Fitting a nanobody to a face of filamin

How does a protein grip a surface that is partly greasy and partly polar? Our target, filamin from Pancrustacea, presents a face built mostly of strands, where valines and a leucine lie among glutamines and charged side chains. A binder has to cover the hydrocarbon while giving any polar group it buries a partner to replace water.

The target sequence is: MKVYDVTAIKVKNVNNGTVGKPVVFLVETSQAGPGNLEVTVNGGRVPTSAQAQGQHTYAISFTPREAQNHTVELRFNGQDVPGSPFTCKHPFEC

The starting nanobody is: EVQLVESGGGLVQAGGSLGLSCSASGLTGEILLDGWYRQAPGKQREFVARIDSDGDTNYADTVKGRFTISRDNAKNTVYLQMNSLKPEDTAVYYCSSFDIDAEDYWGQGTLVTVSS

A model of the two together, with the target as the first chain:
Amino acid sequence: MKVYDVTAIKVKNVNNGTVGKPVVFLVETSQAGPGNLEVTVNGGRVPTSAQAQGQHTYAISFTPREAQNHTVELRFNGQDVPGSPFTCKHPFEC
Amino acid sequence: EVQLVESGGGLVQAGGSLGLSCSASGLTGEILLDGWYRQAPGKQREFVARIDSDGDTNYADTVKGRFTISRDNAKNTVYLQMNSLKPEDTAVYYCSSFDIDAEDYWGQGTLVTVSS
């Protein structure tokens, strides 16, 4: 019934952040069909925020509290998005 | 206090052009994304255009080729050039900014009326 394509999800890092300042990604879902985007950072230990930024665009953010690697998992309908999981390294580079 | 103020709205004939601007004041950090949205009577607010800090742009399919978003970083001002206007472009236009602290800001809106 539902047709979707997780490989059509596009991800762009728009801010690398630092301890105390948000890391921000844009996630474009317009070509992926219907579904739910799920984001976790460090297995859910780091809170995340998602804000709509237009049609099928979400700004995903989290704020590192320690100078350590942060592993970001992006899933659409339970499937890993291309490039996920990925690591924001210390100092922060995604 | 961060404030976004739109200007440039008005009445214009179909096929005409109109430029909107959005001036930001009170900014405490870098803006990551700027956008324009519109809301016509009886409809939900819809996305029009977005520009990020790298200058990458994205447009709704209904405005591609007719509208252009741009930004003047020195003035903290975002522009929307609207060409080849149609009656269906009639709406209240809102600017929006998303900053480095992941905060959203919205303007009060400016009315654009396109008559045939």

Every structure and every effect on binding here is inferred by computation, and none is observed experimentally. Numbering runs sequentially along each chain, without an antibody scheme.

At the start, the binder's L32, L33 and F98 cover a patch that includes target V24, L26 and A59. Its D52, D54 and D56 surround target K12, and its framework residues Y37 and F47 meet target G54. Each trial makes one or more swaps in the best design so far, which we call the parent.

We begin with R50Y, in CDR2, and what it does to predicted binding is leave it about as it is. The arginine forms a salt bridge with target E28 and hydrogen bonds to T57 and the backbone of Q53. Tyrosine gives these up to lie against target L26 and T57, while binder Y37 loses its bond to the target's G54 backbone. Nonpolar contact may offset the polar losses. The parent stays.

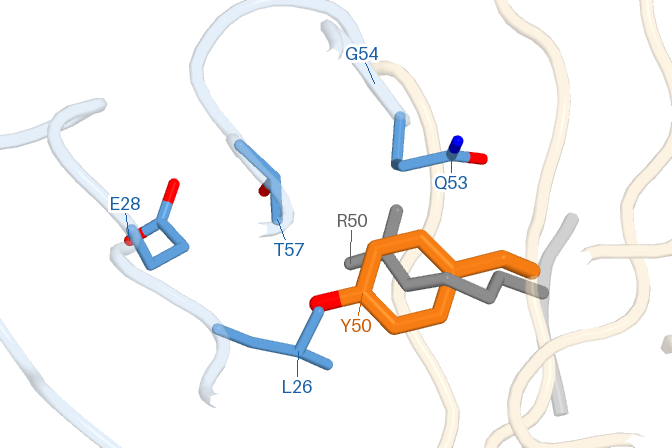
R50Y near target L26, E28, Q53 and T57, with the old side chain gray, the new one orange and target residues blue. Here and below, any dashes link polar atoms that lie close in one sampled model; the description keeps to bonds found in a majority of the models.

Next come L33S in CDR1 and D52P in CDR2, and predicted binding is worse than the parent's. In the parent, the leucine covers target L26 and Q53, and the aspartate pairs with K12. The variant cannot be placed reliably, so we have no new contacts to read. Lost bulk, lost charge or a constrained backbone could each contribute, and we keep neither swap.

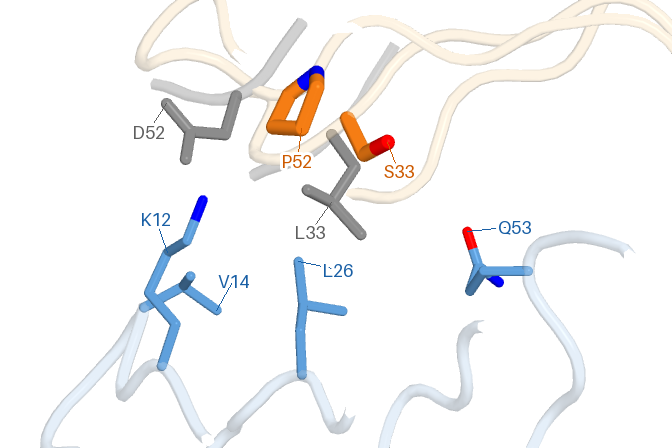
L33S and D52P with target K12, L26 and Q53.

For F98V, in CDR3, our model estimates diminished binding. The phenylalanine spans target V24, Q53 and A59, whereas the valine variant settles into no trustworthy arrangement. A short, branched side chain probably cannot reach across that surface, and F98 stays.

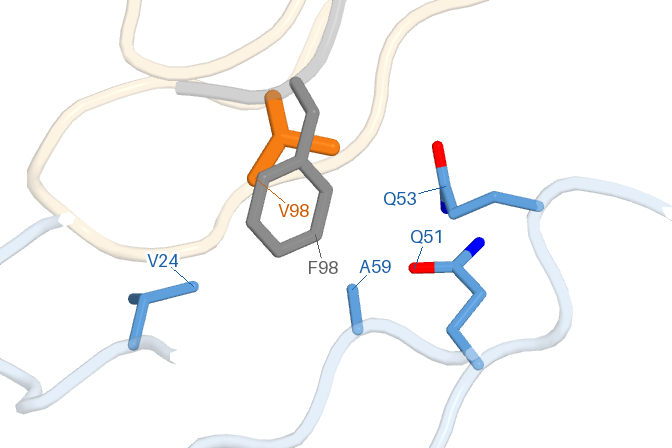
F98V with target V24, Q53 and A59.

Against this target, D104N in CDR3 makes for a far better binder, by prediction. The aspartate hydrogen bonds to target Q53; asparagine bonds to both Q51 and Q53. An amide can donate as well as accept hydrogen bonds, and costs less to strip of water, which may suit these glutamines. The gain comes even though binder D101 loses its salt bridge to target K21 and binder L32 leaves target N15. This becomes the parent.

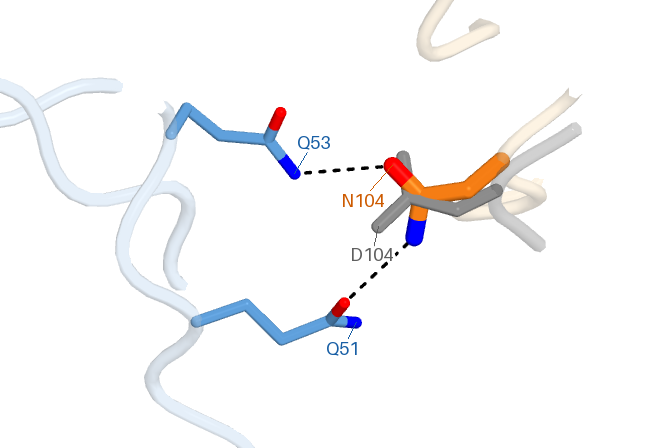
D104N with target Q51 and Q53.

The variant with L32F in CDR1 and F98Y looks, in the model, like a far worse binder than that parent. Position 32 adds target L26 to its contacts with V14 and V24, but tyrosine 98 retains only A59, losing V24 and Q53. Binder N104 also loses both glutamine bonds. The added bulk may unseat CDR3, though we cannot say which swap is responsible. Both are dropped.

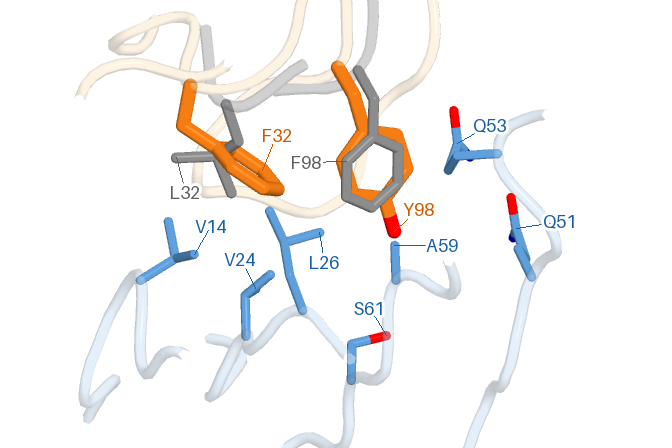
L32F and F98Y with target V14, V24, L26, Q53 and A59.

With L32I and, in CDR3, A102V, the binder is expected to bind better. Isoleucine keeps target V14 and V24 and reaches L26 too. Where alanine only grazes the target, valine rests on its P22. Binder I100 also picks up target V14, and binder N58 bonds to target E28. Branched hydrocarbons plausibly fit these nonpolar spots more closely, and we carry the pair forward.

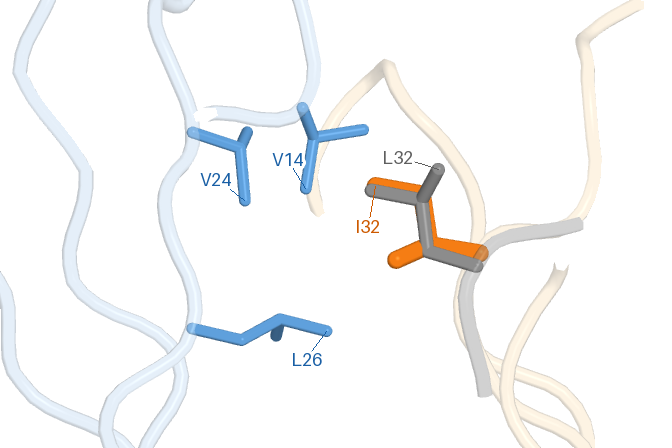
L32I with target V14, V24 and L26.

Now take R50Y, D52E, I100T and D101N together. Their predicted effect is to strengthen binding. Tyrosine gives up arginine's salt bridge to target E28, lies along Q53, G54 and T57, and preserves a hydrogen bond to T57. The longer glutamate keeps the salt bridge to target K12 while adding nonpolar contact with K12 and L26.

In CDR3, threonine 100 keeps target N15 but gives up V14 and V24, and position 101 goes from brushing target P22 to having no lasting contact. Binder V102 gains target S61 and a backbone hydrogen bond to Q51, while binder N58 lets go of target E28. R50Y alone looked neutral earlier, so the benefit may come from the other swaps or from the combination. All four enter the new parent.

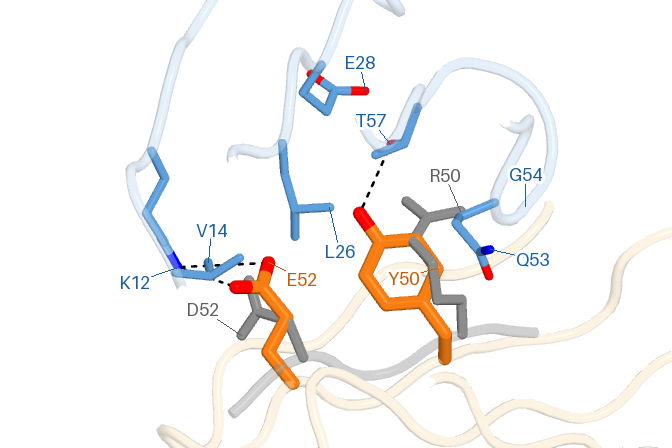
R50Y and D52E with target K12, L26, E28, Q53, G54 and T57.

After F98Q, computed binding is far worse than the parent's. The ring sits on target Q53 and A59, and with glutamine the model finds no dependable way to dock the binder. A flexible, polar side chain seems a poor substitute for a flat, nonpolar one, so the ring stays.

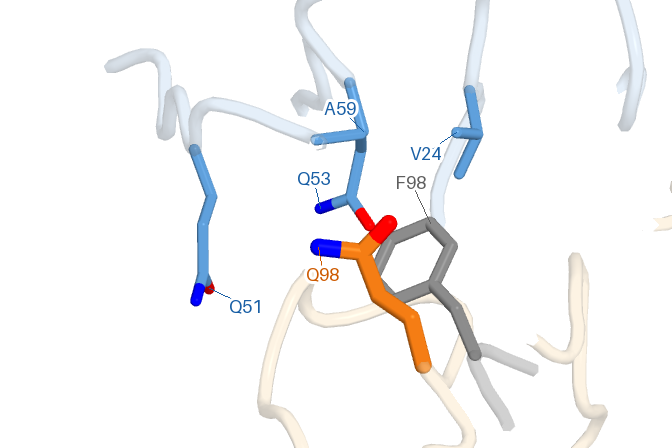
F98Q with target V24, Q51, Q53 and A59.

For I32L, L33M, Y50W and V102A together, our model estimates greatly diminished binding. Positions 32 and 33 touch the same target residues as before. Tryptophan meets target L26 and T57, but lacks tyrosine's hydrogen bond and its contacts with Q53 and G54. Alanine loses target S61, and binder N104 loses its bond to target Q51. Several small losses may add up, and we keep none of these swaps.

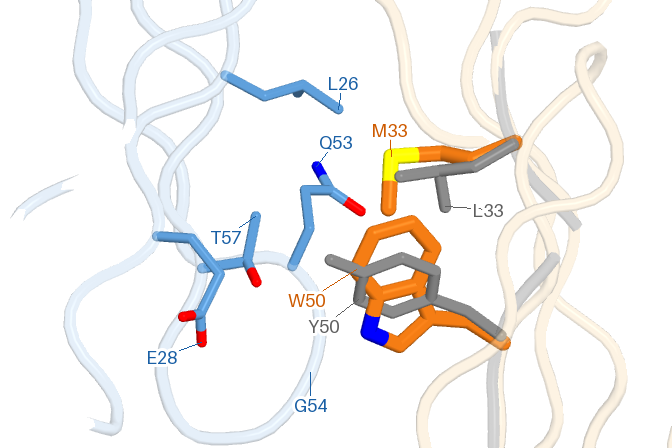
L33M and Y50W with target L26, Q53, G54 and T57.

E52V, D56F, F98L and N104D make for a far worse predicted binder. Valine 52 moves onto target V14 and phenylalanine 56 leans on K12, so both salt bridges from these positions to K12 vanish. Leucine 98 only skims the surface the ring covers, and aspartate 104 bonds to neither target glutamine. That fits the earlier preferences at 98 and 104, although no single cause is isolated. The parent stands.

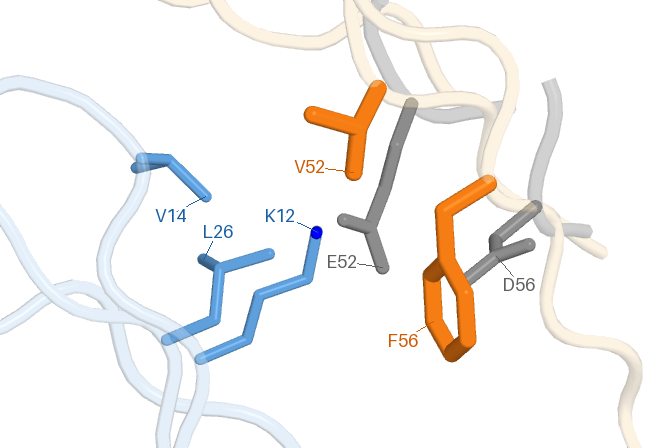
E52V and D56F with target K12, V14 and L26.

The variant carrying I32L, D34S, Y50R and E52D looks far worse than the parent in the prediction. Leucine trades target V14 for N15, and CDR1 position 34 makes no stable contact either way. Arginine recovers the salt bridge to target E28 and adds hydrogen bonds to the target backbone. Aspartate still pairs with target K12 but no longer reaches L26, and binder T100 leaves target N15. The extra polar links apparently do not make up for what is lost, and the set is discarded.

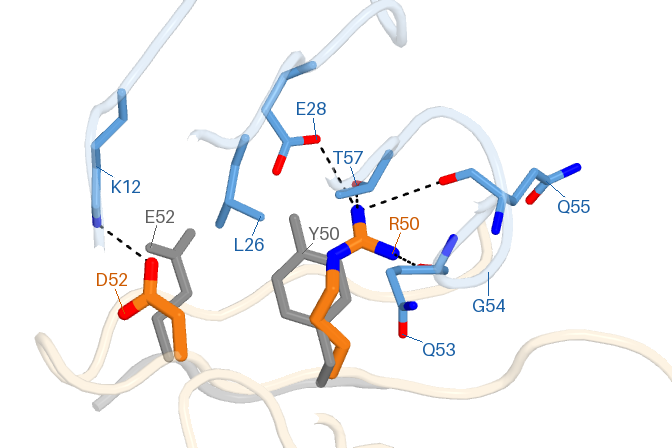
Y50R and E52D with target K12, L26, E28, Q53, Q55 and T57.

With Y50I, the binder is expected to bind about the same. Of tyrosine's target partners, isoleucine keeps only T57, without the hydrogen bond. Binder V102 loses its backbone bond to target Q51, and binder E52 sits near the like charge of target E28. These contacts do not explain the tie, which leaves the parent in place.

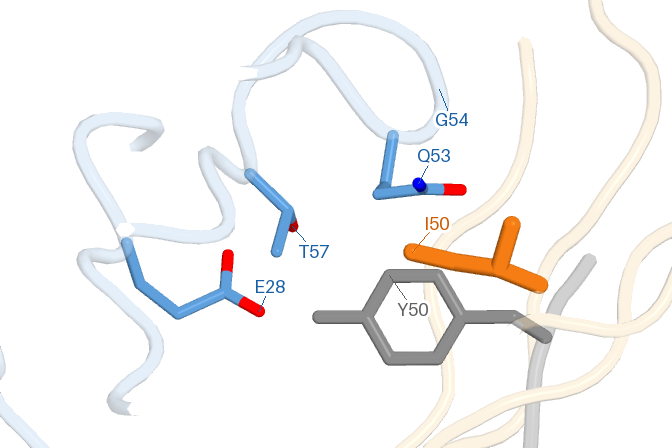
Y50I with target E28, Q53, G54 and T57.

What I32V, N58P, F98Y and V102L do to predicted binding is weaken it greatly. Valine 32 adds target L26, and proline 58 in CDR2, like the asparagine, hardly meets the target. Tyrosine 98 keeps target Q53 and A59 and hydrogen bonds to Q51, while binder N104 and position 102 both lose their bonds to that glutamine. Leucine 102 still covers target P22 and S61. The hydroxyl may compete for Q51, but four swaps leave that uncertain. None is kept.

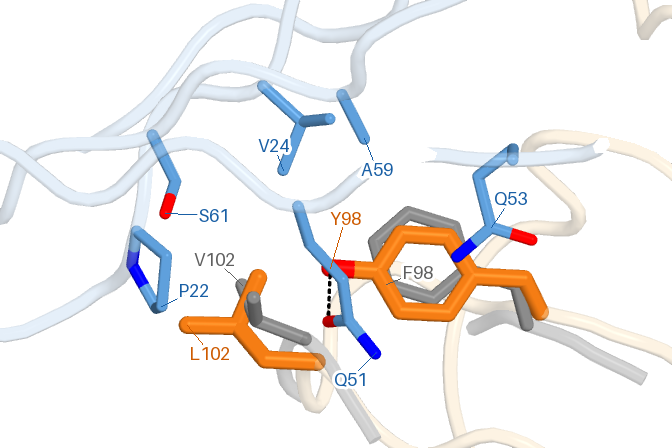
F98Y and V102L with target P22, Q51, Q53, A59 and S61.

Modelled binding after I32W alone is far worse than the parent's. Tryptophan keeps target V14 and V24 and adds N15, while binder T100 loses N15. The large ring may crowd the neighbouring loop, so touching more residues need not mean fitting better. Isoleucine stays.

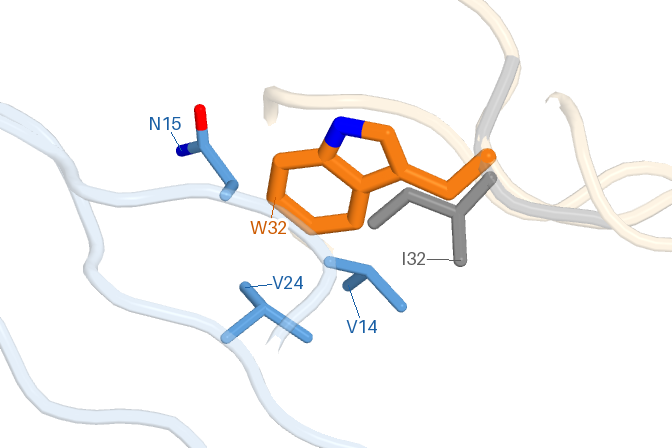
I32W with target V14, N15 and V24.

For Y50S, our model estimates essentially unchanged binding. Serine holds none of tyrosine's contacts with target Q53, G54 and T57. Binder L33 also slips off target L26, and binder V102 loses its bond to target Q51. Together with the isoleucine result, this suggests that the tyrosine's contacts bring little net benefit. The parent remains.

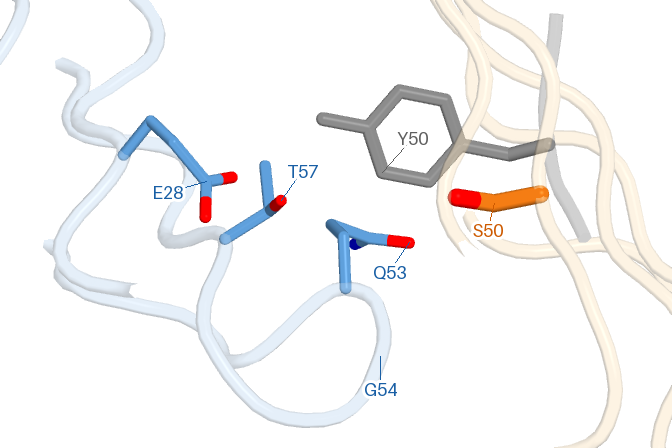
Y50S with target E28, Q53, G54 and T57.

Y50N with V102N makes for a worse binder in the prediction. Asparagine 50 replaces the ring's contacts with hydrogen bonds to target T57 and the Q53 backbone. Asparagine 102 stays on target P22 and bonds to Q51 and S61, but those bonds may not repay the cost of burying an amide. Since position 50 tolerates other small residues, suspicion falls on V102N, though it is not tested alone. Both swaps are dropped.

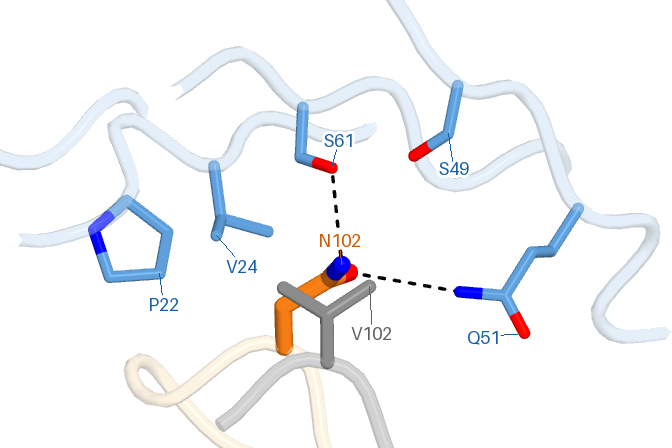
V102N with target P22, Q51 and S61.

The best design overall therefore carries L32I, R50Y, D52E, I100T, D101N, A102V and D104N. It is predicted to bind far better than the start, with a confidently modelled interface.

Its sequence is: EVQLVESGGGLVQAGGSLGLSCSASGLTGEIILDGWYRQAPGKQREFVAYIESDGDTNYADTVKGRFTISRDNAKNTVYLQMNSLKPEDTAVYYCSSFDTNVENYWGQGTLVTVSS

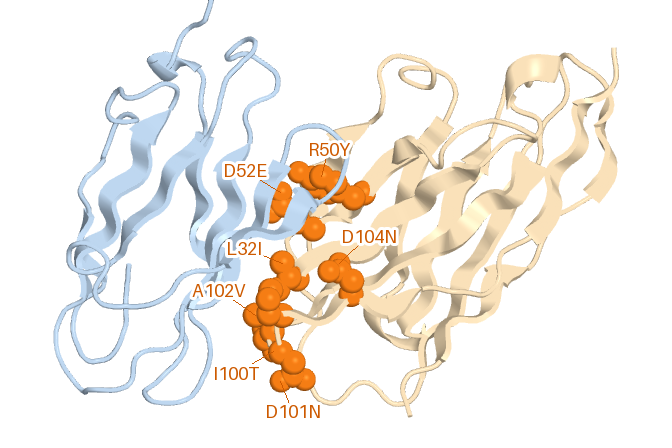
The final complex, with the target pale blue, the binder pale orange and side chains that differ from the start as orange spheres.

So what does this target want? The predictions most clearly favor phenylalanine at binder position 98, over target Q53 and A59, and a neutral amide at 104, bridging target Q51 and Q53. With less certainty, since the evidence comes largely from combined swaps, they favor medium-sized hydrocarbons on the nonpolar spots: I32 on target V14 and V24, L33 on target L26, and V102 on target P22. They also favor keeping the binder's acidic E52, D54 and D56 around target K12. Position 50 is permissive, accepting tyrosine, isoleucine or serine.

The predictions argue against a large aromatic at 32, a smaller or more polar residue at 98, and a return to aspartate at 104. They also caution against adding hydrogen bonds at the expense of a close nonpolar fit.